# Nanobody design against glutaredoxin 4

The target is glutaredoxin 4 from *Buchnera aphidicola* subsp. *Schizaphis graminum*.

Target sequence: MNVIEKIERQIKDNIILIYMKGTPQSPSCGFSAQAVQALSICGEKFAYVDILENLDIRKELPRYANWPTFPQLWIKGELIGGCSIILEMLENGELKKIISNAVLNSK

Starting nanobody, numbered sequentially along the chain: QVQLVESGGGLVQPGGSLRLSCAASGSGVFDHYAGWYRQAPGEQRESVASMYGRRITVYADSVKGRFTISRDNAKNTVALQMNSLKPEDTAVYYCHAVGPEDGLVLYYWGQGTQVTVSS

Folding the sequences together gives this model.
């Protein structure tokens, strides 16, 4: 399976998916740590990919997504944004709304 | 440099409708995040309607069911259809976008357009 097919499978099969440096339990950079903390506040389960252990994805995802940075939050196959957007959405209340709606409508 | 220009604001009676439009000077500006914020005098700016990617929309509870955000990527525009307008919708409305440019992620804000709902 080539890397693009792998990415497409991941974003299709996981309602809430974050591509990050490290893991939610052990983030490897401050931006990934802040993003995953914001997601955890929302109270729903999410999948992750540690791009430091998936170098093919680290290389290709920015081009695939047309988004140059990590972390990247994907919900229902759509790129939501990186760390700064995630924090803006937490502050304005939209992050919890999107996450709750995505989980509710997937039943 | 990308610029966002809002249009369509004005004075309208309660119960009326307005359609705001925001044009971007560059292509692809609205591909990732596009949205509308508003700010009434003496209040904090608040998110009104947002679009993430192609299909995900979020609305403030106060406008849900009355406002509809839409995007036309061919015309490089994002619009806000505002129906059943109320005096509390009176505010300056700002177009907002976030997206990539030359390896960076940039934030764009328009100058705002005034919407006034009064009898």
């Amino acid at each position: 399976m080539n890397v693009i097919e792998k990415i497409e499978r991941q974003i299709k099969d996981n309602i809430i998916l974050i591509y990050m440096k490290g893991t939610p339990q052990s983030p490897s950079c401050g931006f990934s740590a802040q993003a995953v903390q914001a997601l955890s506040i929302c109270g729903e389960k999410f999948a992750y990919v540690d791009i430091l252990e998936n170098l093919d994805i680290r290389k290709e995802l920015p081009r695939y997504a047309n988004w140059p940075t990590f972390p990247q939050l994907w919900i229902k196959g759509e790129l939501i944004g990186g760390c700064s957007i995630i924090l803006e959405m937490l502050e304005n209340g939209e992050l919890k709304k999107i996450i709750s709606n995505a989980v509710l409508n997937s039943k | 440099q990308v610029q966002l220009v809002e249009s369509g604001g004005g004075l309208v009676q309660p119960g009326g409708s307005l359609r705001l439009s925001c044009a971007a000077s560059g292509s692809g500006v609205f591909d990732h995040y596009a949205g509308w914020y508003r700010q009434a005098p003496g209040e904090q700016r608040e998110s009104v309607a947002s679009m993430y990617g192609r299909r995900i929309t979020v609305y403030a509870d106060s406008v849900k069911g009355r406002f509809t955000i839409s995007r036309d990527n061919a015309k490089n525009t994002v619009a806000l259809q505002m129906n059943s307008l109320k005096p509390e919708d009176t505010a300056v409305y700002y177009c907002h976008a976030v997206g990539p440019e030359d390896g960076l992620v940039l934030y764009y804000w328009g100058q705002g357009t005034q919407v006034t709902v009064s009898s």

All structures and outcomes here are computed predictions of the interface, and none has been checked by experiment.

## CDR3, CDR2 and the target's W67 loop

The first step is V105I in CDR3, where the valine rests against target W67 and P68. The calculation is indifferent, so the starting design remains the template, the design on which changes are made. Isoleucine keeps the same partners, and its extra carbon seems to add little.

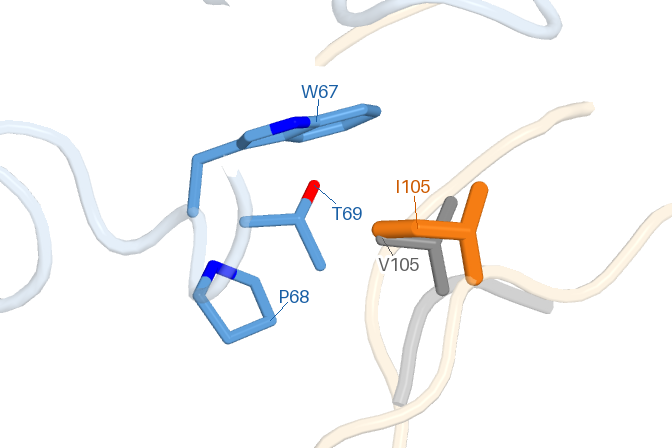
V105I beside target W67, P68 and T69, with the old side chain gray, the new one orange and target residues blue. Only one of the repeated predictions is pictured each time, with dashes for its possible hydrogen bonds; some don't hold up in repeat predictions, and the text doesn't count them.

P100V replaces a CDR3 proline lying against target N66 and W67. This change is favored by the calculation and enters the template. Valine also reaches P68, and binder V98 now meets W67. Better nonpolar coverage of this loop may outweigh the loss of binder H96's hydrogen bond to target E88 and binder Y107's contact with target S84.

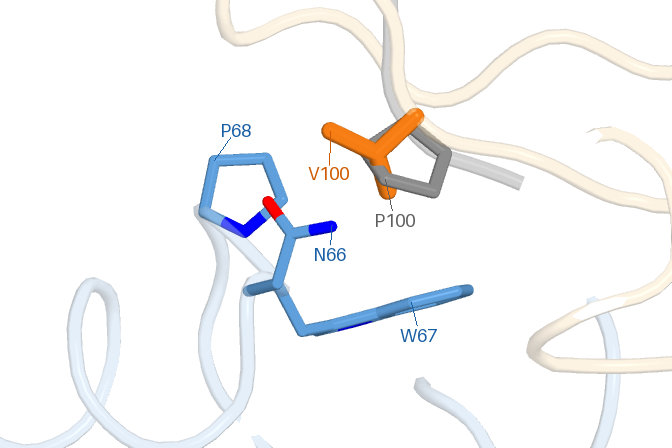
P100V with target N66, W67 and P68.

R54K/Y59G alters CDR2 residues whose backbones hydrogen-bond to target E78 and K97, respectively. The pair is disfavored and dropped. Both backbone bonds survive, but binder Y37 loses its hydrogen bond to target N92. Glycine might loosen the strand, though the effects of these changes cannot be separated.

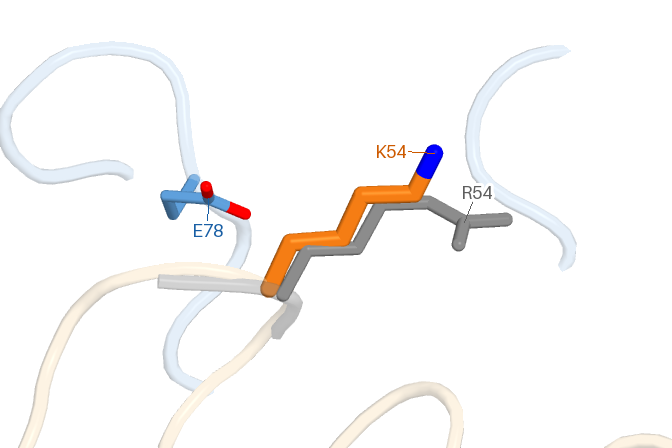
R54K next to target E78.

Next comes S50E/V100T. In CDR2, S50 hydrogen-bonds to target E94, while V100 covers target N66, W67 and P68. The calculation strongly disfavors this step, and the template stays. No reliable binding arrangement emerges. Glutamate could repel E94, and threonine brings a hydroxyl to a largely nonpolar contact, so either may be responsible.

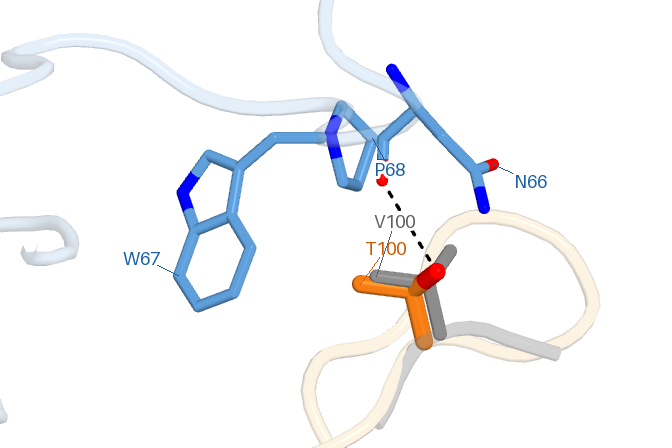
V100T with target N66, W67 and P68.

E101R/V105I combines a charge reversal at a CDR3 position without lasting target contact and another try at the valine touching target W67 and P68. The combination is favored, and both changes are kept. I105 retains those partners, R101 finds no stable one, and binder Y37 loses its bond to target N92. Since V105I alone was neutral on an earlier template, E101R is the likelier contributor, perhaps through overall charge; the contacts do not explain the gain.

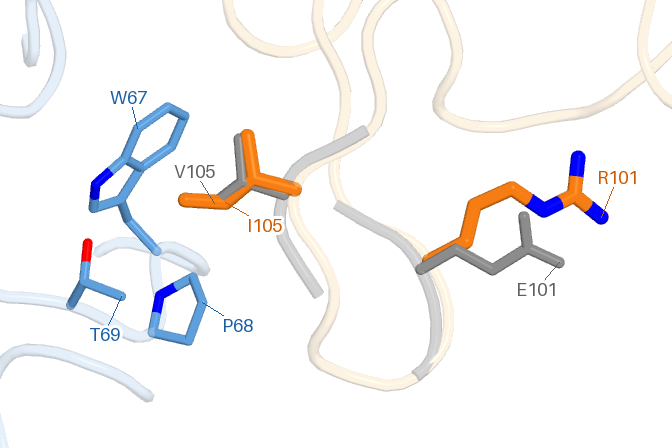
V105I and E101R, with target W67, P68 and T69.

## H32 and the CDR2 face

H32A shortens a CDR1 histidine that hydrogen-bonds to the backbone of target N66 and leans on W67. The calculation disfavors it, so histidine stays. Alanine still touches W67 but cannot make the hydrogen bond, which probably accounts for the setback.

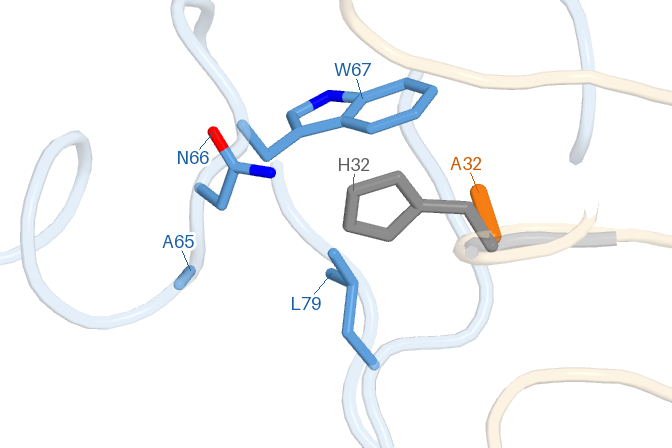
H32A near target A65, N66, W67 and L79.

Y52V removes a CDR2 ring that sits against target I80 and M89 and hydrogen-bonds to E94. The result is a tie, leaving the template as it is. Valine keeps only I80, but binder Y33 now contacts target I85 and M89 and bonds to E94. That neighboring tyrosine appears to compensate.

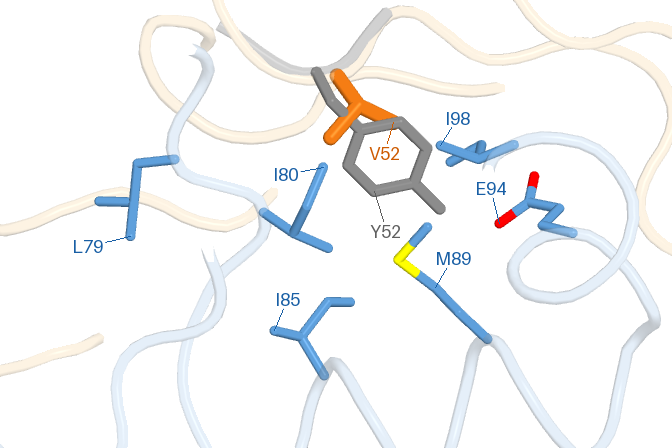
Y52V among target L79, I80, I85, M89, E94 and I98.

Y52D puts aspartate in place of the same tyrosine, with its contacts to target I80, M89 and E94. This step is heavily disfavored and discarded. The prediction no longer settles on a dependable complex. Unlike valine, aspartate would bring a negative charge against hydrophobic side chains and close to E94, a plausible reason for the difference.

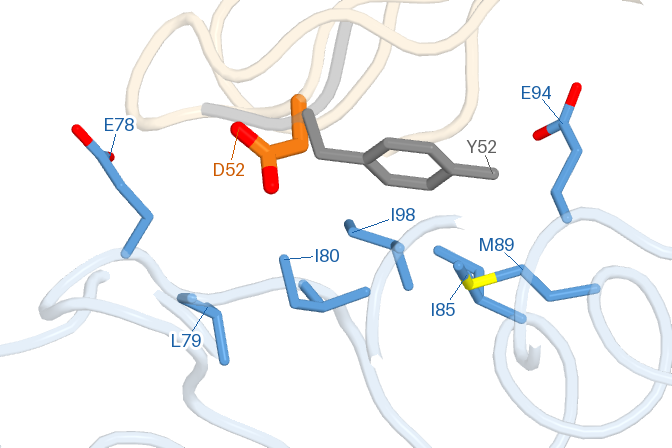
Y52D laid onto the earlier design's pose, with target I80, I85, M89, E94 and I98.

In R55K/Y107H, the CDR2 arginine only grazes target E78 in the current model, and the CDR3 tyrosine brushes target S84 and I85. The calculation has no preference, and neither change is kept. K55 lies against E78, H107 skims S84, and binder I105 gains target T69. Swapping such marginal contacts seems to matter little.

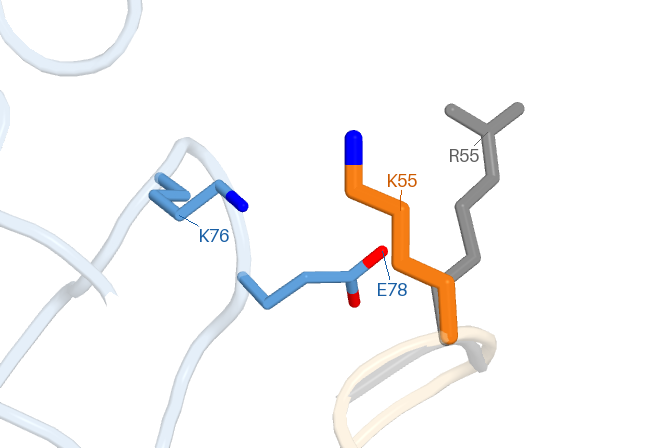
R55K beside target K76 and E78.

Y59E changes the CDR2 residue whose backbone bonds to target K97. It is neither favored nor disfavored, so the template holds. Glutamate preserves the bond, as expected for a contact made by the main chain.

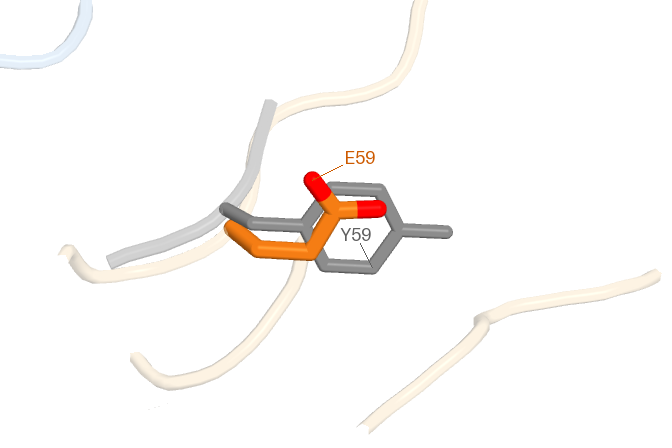
Y59E, with no target residue close enough to be drawn.

S50D replaces the serine that hydrogen-bonds to target E94. Strongly disfavored by the calculation, it is set aside. Aspartate places its negative charge close to that of E94, while binder Y37 loses its bond to target E88 and binder V98 loses target I85. Repulsion probably disturbs the wider interface, and could also explain the result of S50E/V100T.

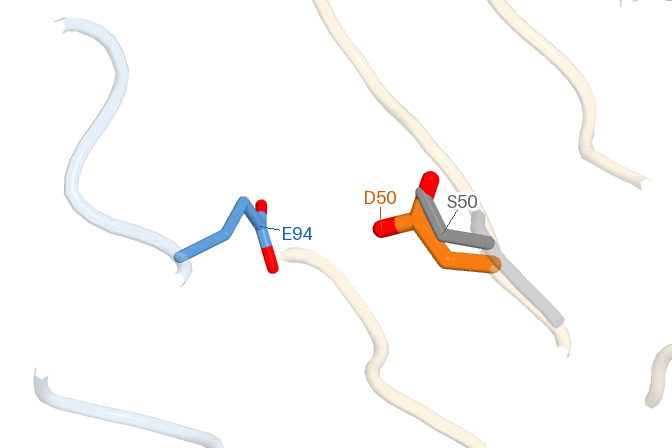
S50D next to target E94.

## CDR loops facing W67, E78 and the acidic patch

R54N/I105F changes the residue whose backbone bonds to target E78 and the isoleucine resting on target W67 and P68. The calculation disfavors the pair by a wide margin, and it is not kept. No trustworthy complex is predicted. Phenylalanine may be too bulky here, but a contribution from asparagine cannot be excluded.

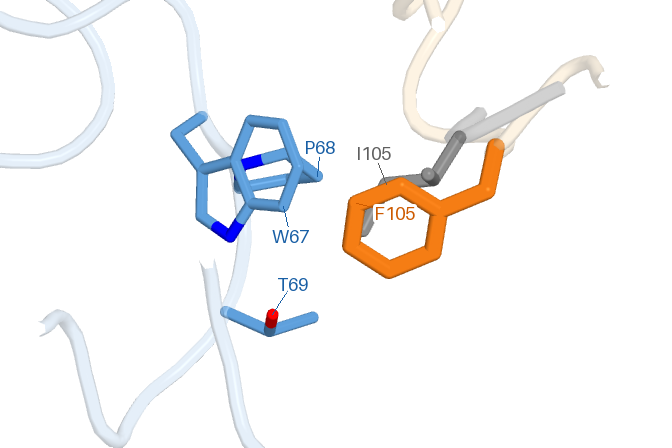
I105F with target W67, P68 and T69.

Y33R changes a CDR1 tyrosine that has no consistent target contact in the template. The step is favored, and the variant becomes the template. Arginine forms salt bridges with target E88 and E94, and binder Y37 regains its bond to target N92. A long, positive side chain appears well suited to this acidic patch, which tolerated a nearby aspartate so poorly.

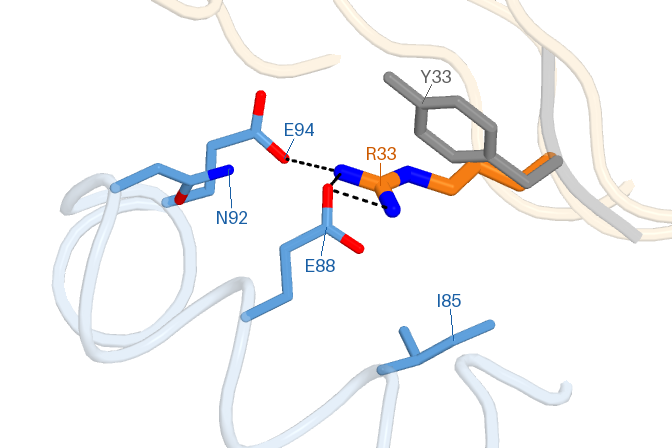
Y33R among target I85, E88, N92 and E94.

D102G/L104R alters CDR3 residues that both lack persistent contact with the target. The calculation favors the pair, and both are carried forward. Neither new residue gains a stable partner, so the contacts offer no explanation. As with E101R, the loop becomes more positive, which may help near acidic target residues, but altered flexibility is also possible and neither change can be credited alone.

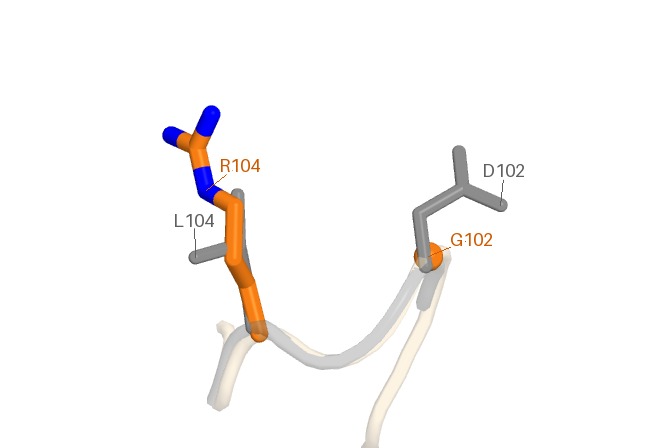
D102G and L104R, with no target residue close enough to be drawn.

H32I revisits the histidine that bonds to the target N66 backbone and touches W67. Isoleucine is disfavored and left out. It keeps W67, and binder S47 gains packing against target E94, but the N66 bond is gone. With both small and larger nonpolar replacements falling short, histidine's hydrogen bond looks like the useful feature.

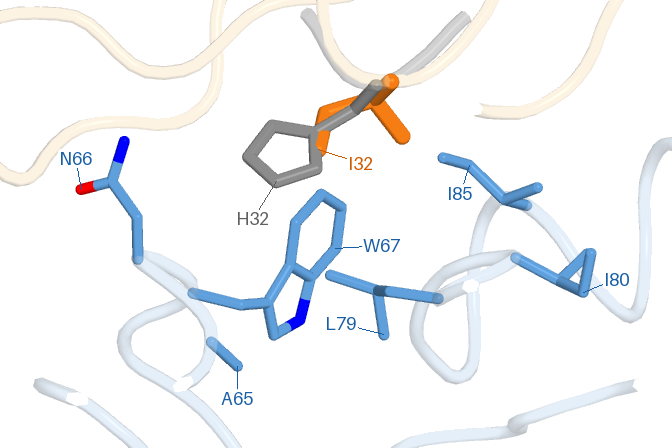
H32I near target A65, N66, W67, L79, I80 and I85.

V100F enlarges the valine that now contacts target N66 and W67. The calculation disfavors the change, and valine remains. The ring touches N66 and P68 but gives up W67, while binder H32 adds packing against N66. A compact side chain probably fits against the tryptophan better.

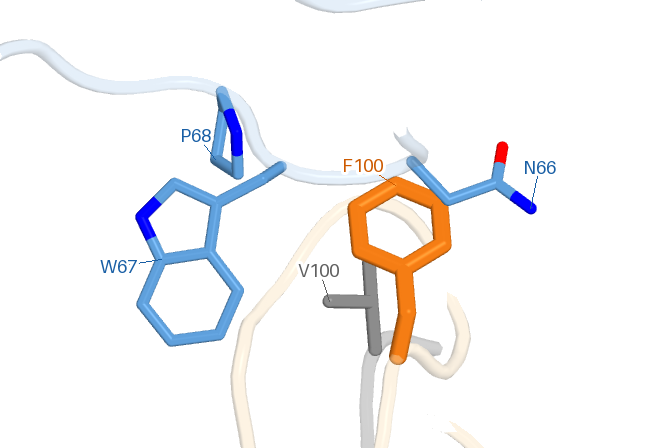
V100F with target N66, W67 and P68.

R33K/I105V replaces the arginine bridging target E88 and E94 and the isoleucine on target W67 and P68. The calculation rates it level with the template, which is retained. Lysine keeps only the E88 salt bridge, and valine keeps the same packing partners. A positive charge at 33 may matter more than reaching both glutamates.

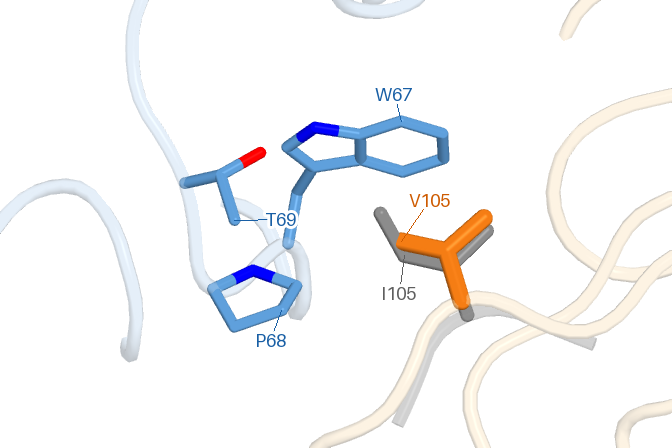
I105V beside target W67, P68 and T69.

R54H exchanges the arginine whose backbone bonds to target E78. The step makes no appreciable difference and is not adopted. Histidine has only slight contact with E78, and binder H32 gains packing against target N66. Neither the arginine nor its backbone bond appears essential.

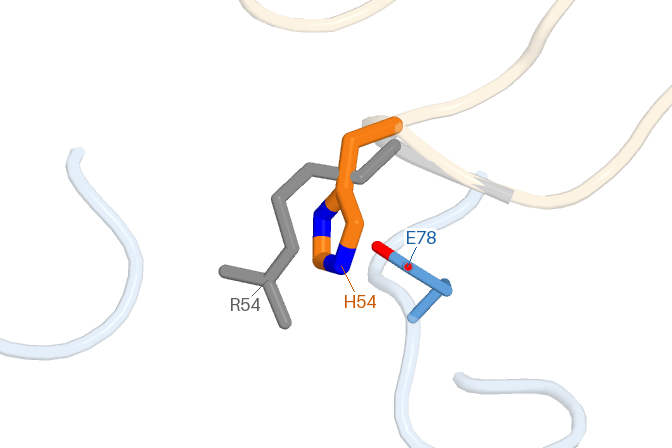
R54H next to target E78.

## The assembled interface

The best design carries Y33R, P100V, E101R, D102G, L104R and V105I. The calculation strongly favors it over the start and predicts its interface with confidence.

Final sequence: QVQLVESGGGLVQPGGSLRLSCAASGSGVFDHRAGWYRQAPGEQRESVASMYGRRITVYADSVKGRFTISRDNAKNTVALQMNSLKPEDTAVYYCHAVGVRGGRILYYWGQGTQVTVSS

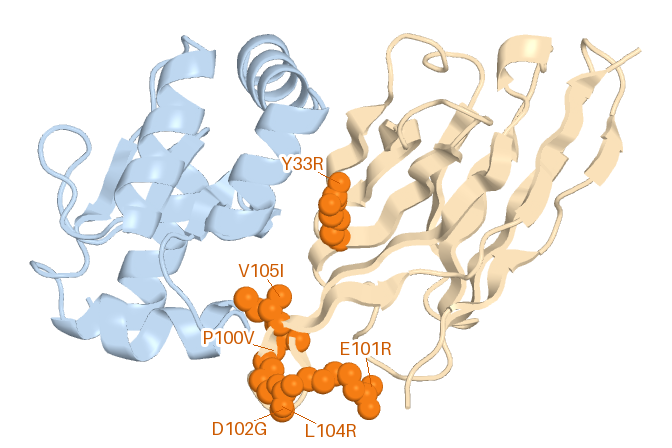
The whole final complex, with the target pale blue, the binder pale orange and side chains that differ from the start as orange spheres.

## What this target wants

Around target E88 and E94, the predictions favor positive charge and neutral hydrogen-bond donors. Binder position 33 suits arginine, with lysine apparently tolerated. Binder S50 and S47 bond to target E94, and binder Y37 to target E88 and N92. Acidic residues at binder positions 50 and 52 are the clearest things to avoid.

Binder Y52, I56 and V58 cover the hydrophobic surface formed by target I80, M89 and I98. Valine is tolerated at 52 when binder Y33 can fill in. At the edges, binder R55 pairs with target E78 and binder D61 with target K97, while positions 54 and 59 use their backbones and accept some substitution.

At the target loop from N66 to P68, the predictions favor histidine at binder position 32 for its hydrogen bond, valine at 100, and valine or isoleucine at 105. Phenylalanine is disfavored at 100 and suspect at 105. A more positive CDR3 across positions 101 to 104 also accompanies better predictions, although no direct contact explains why.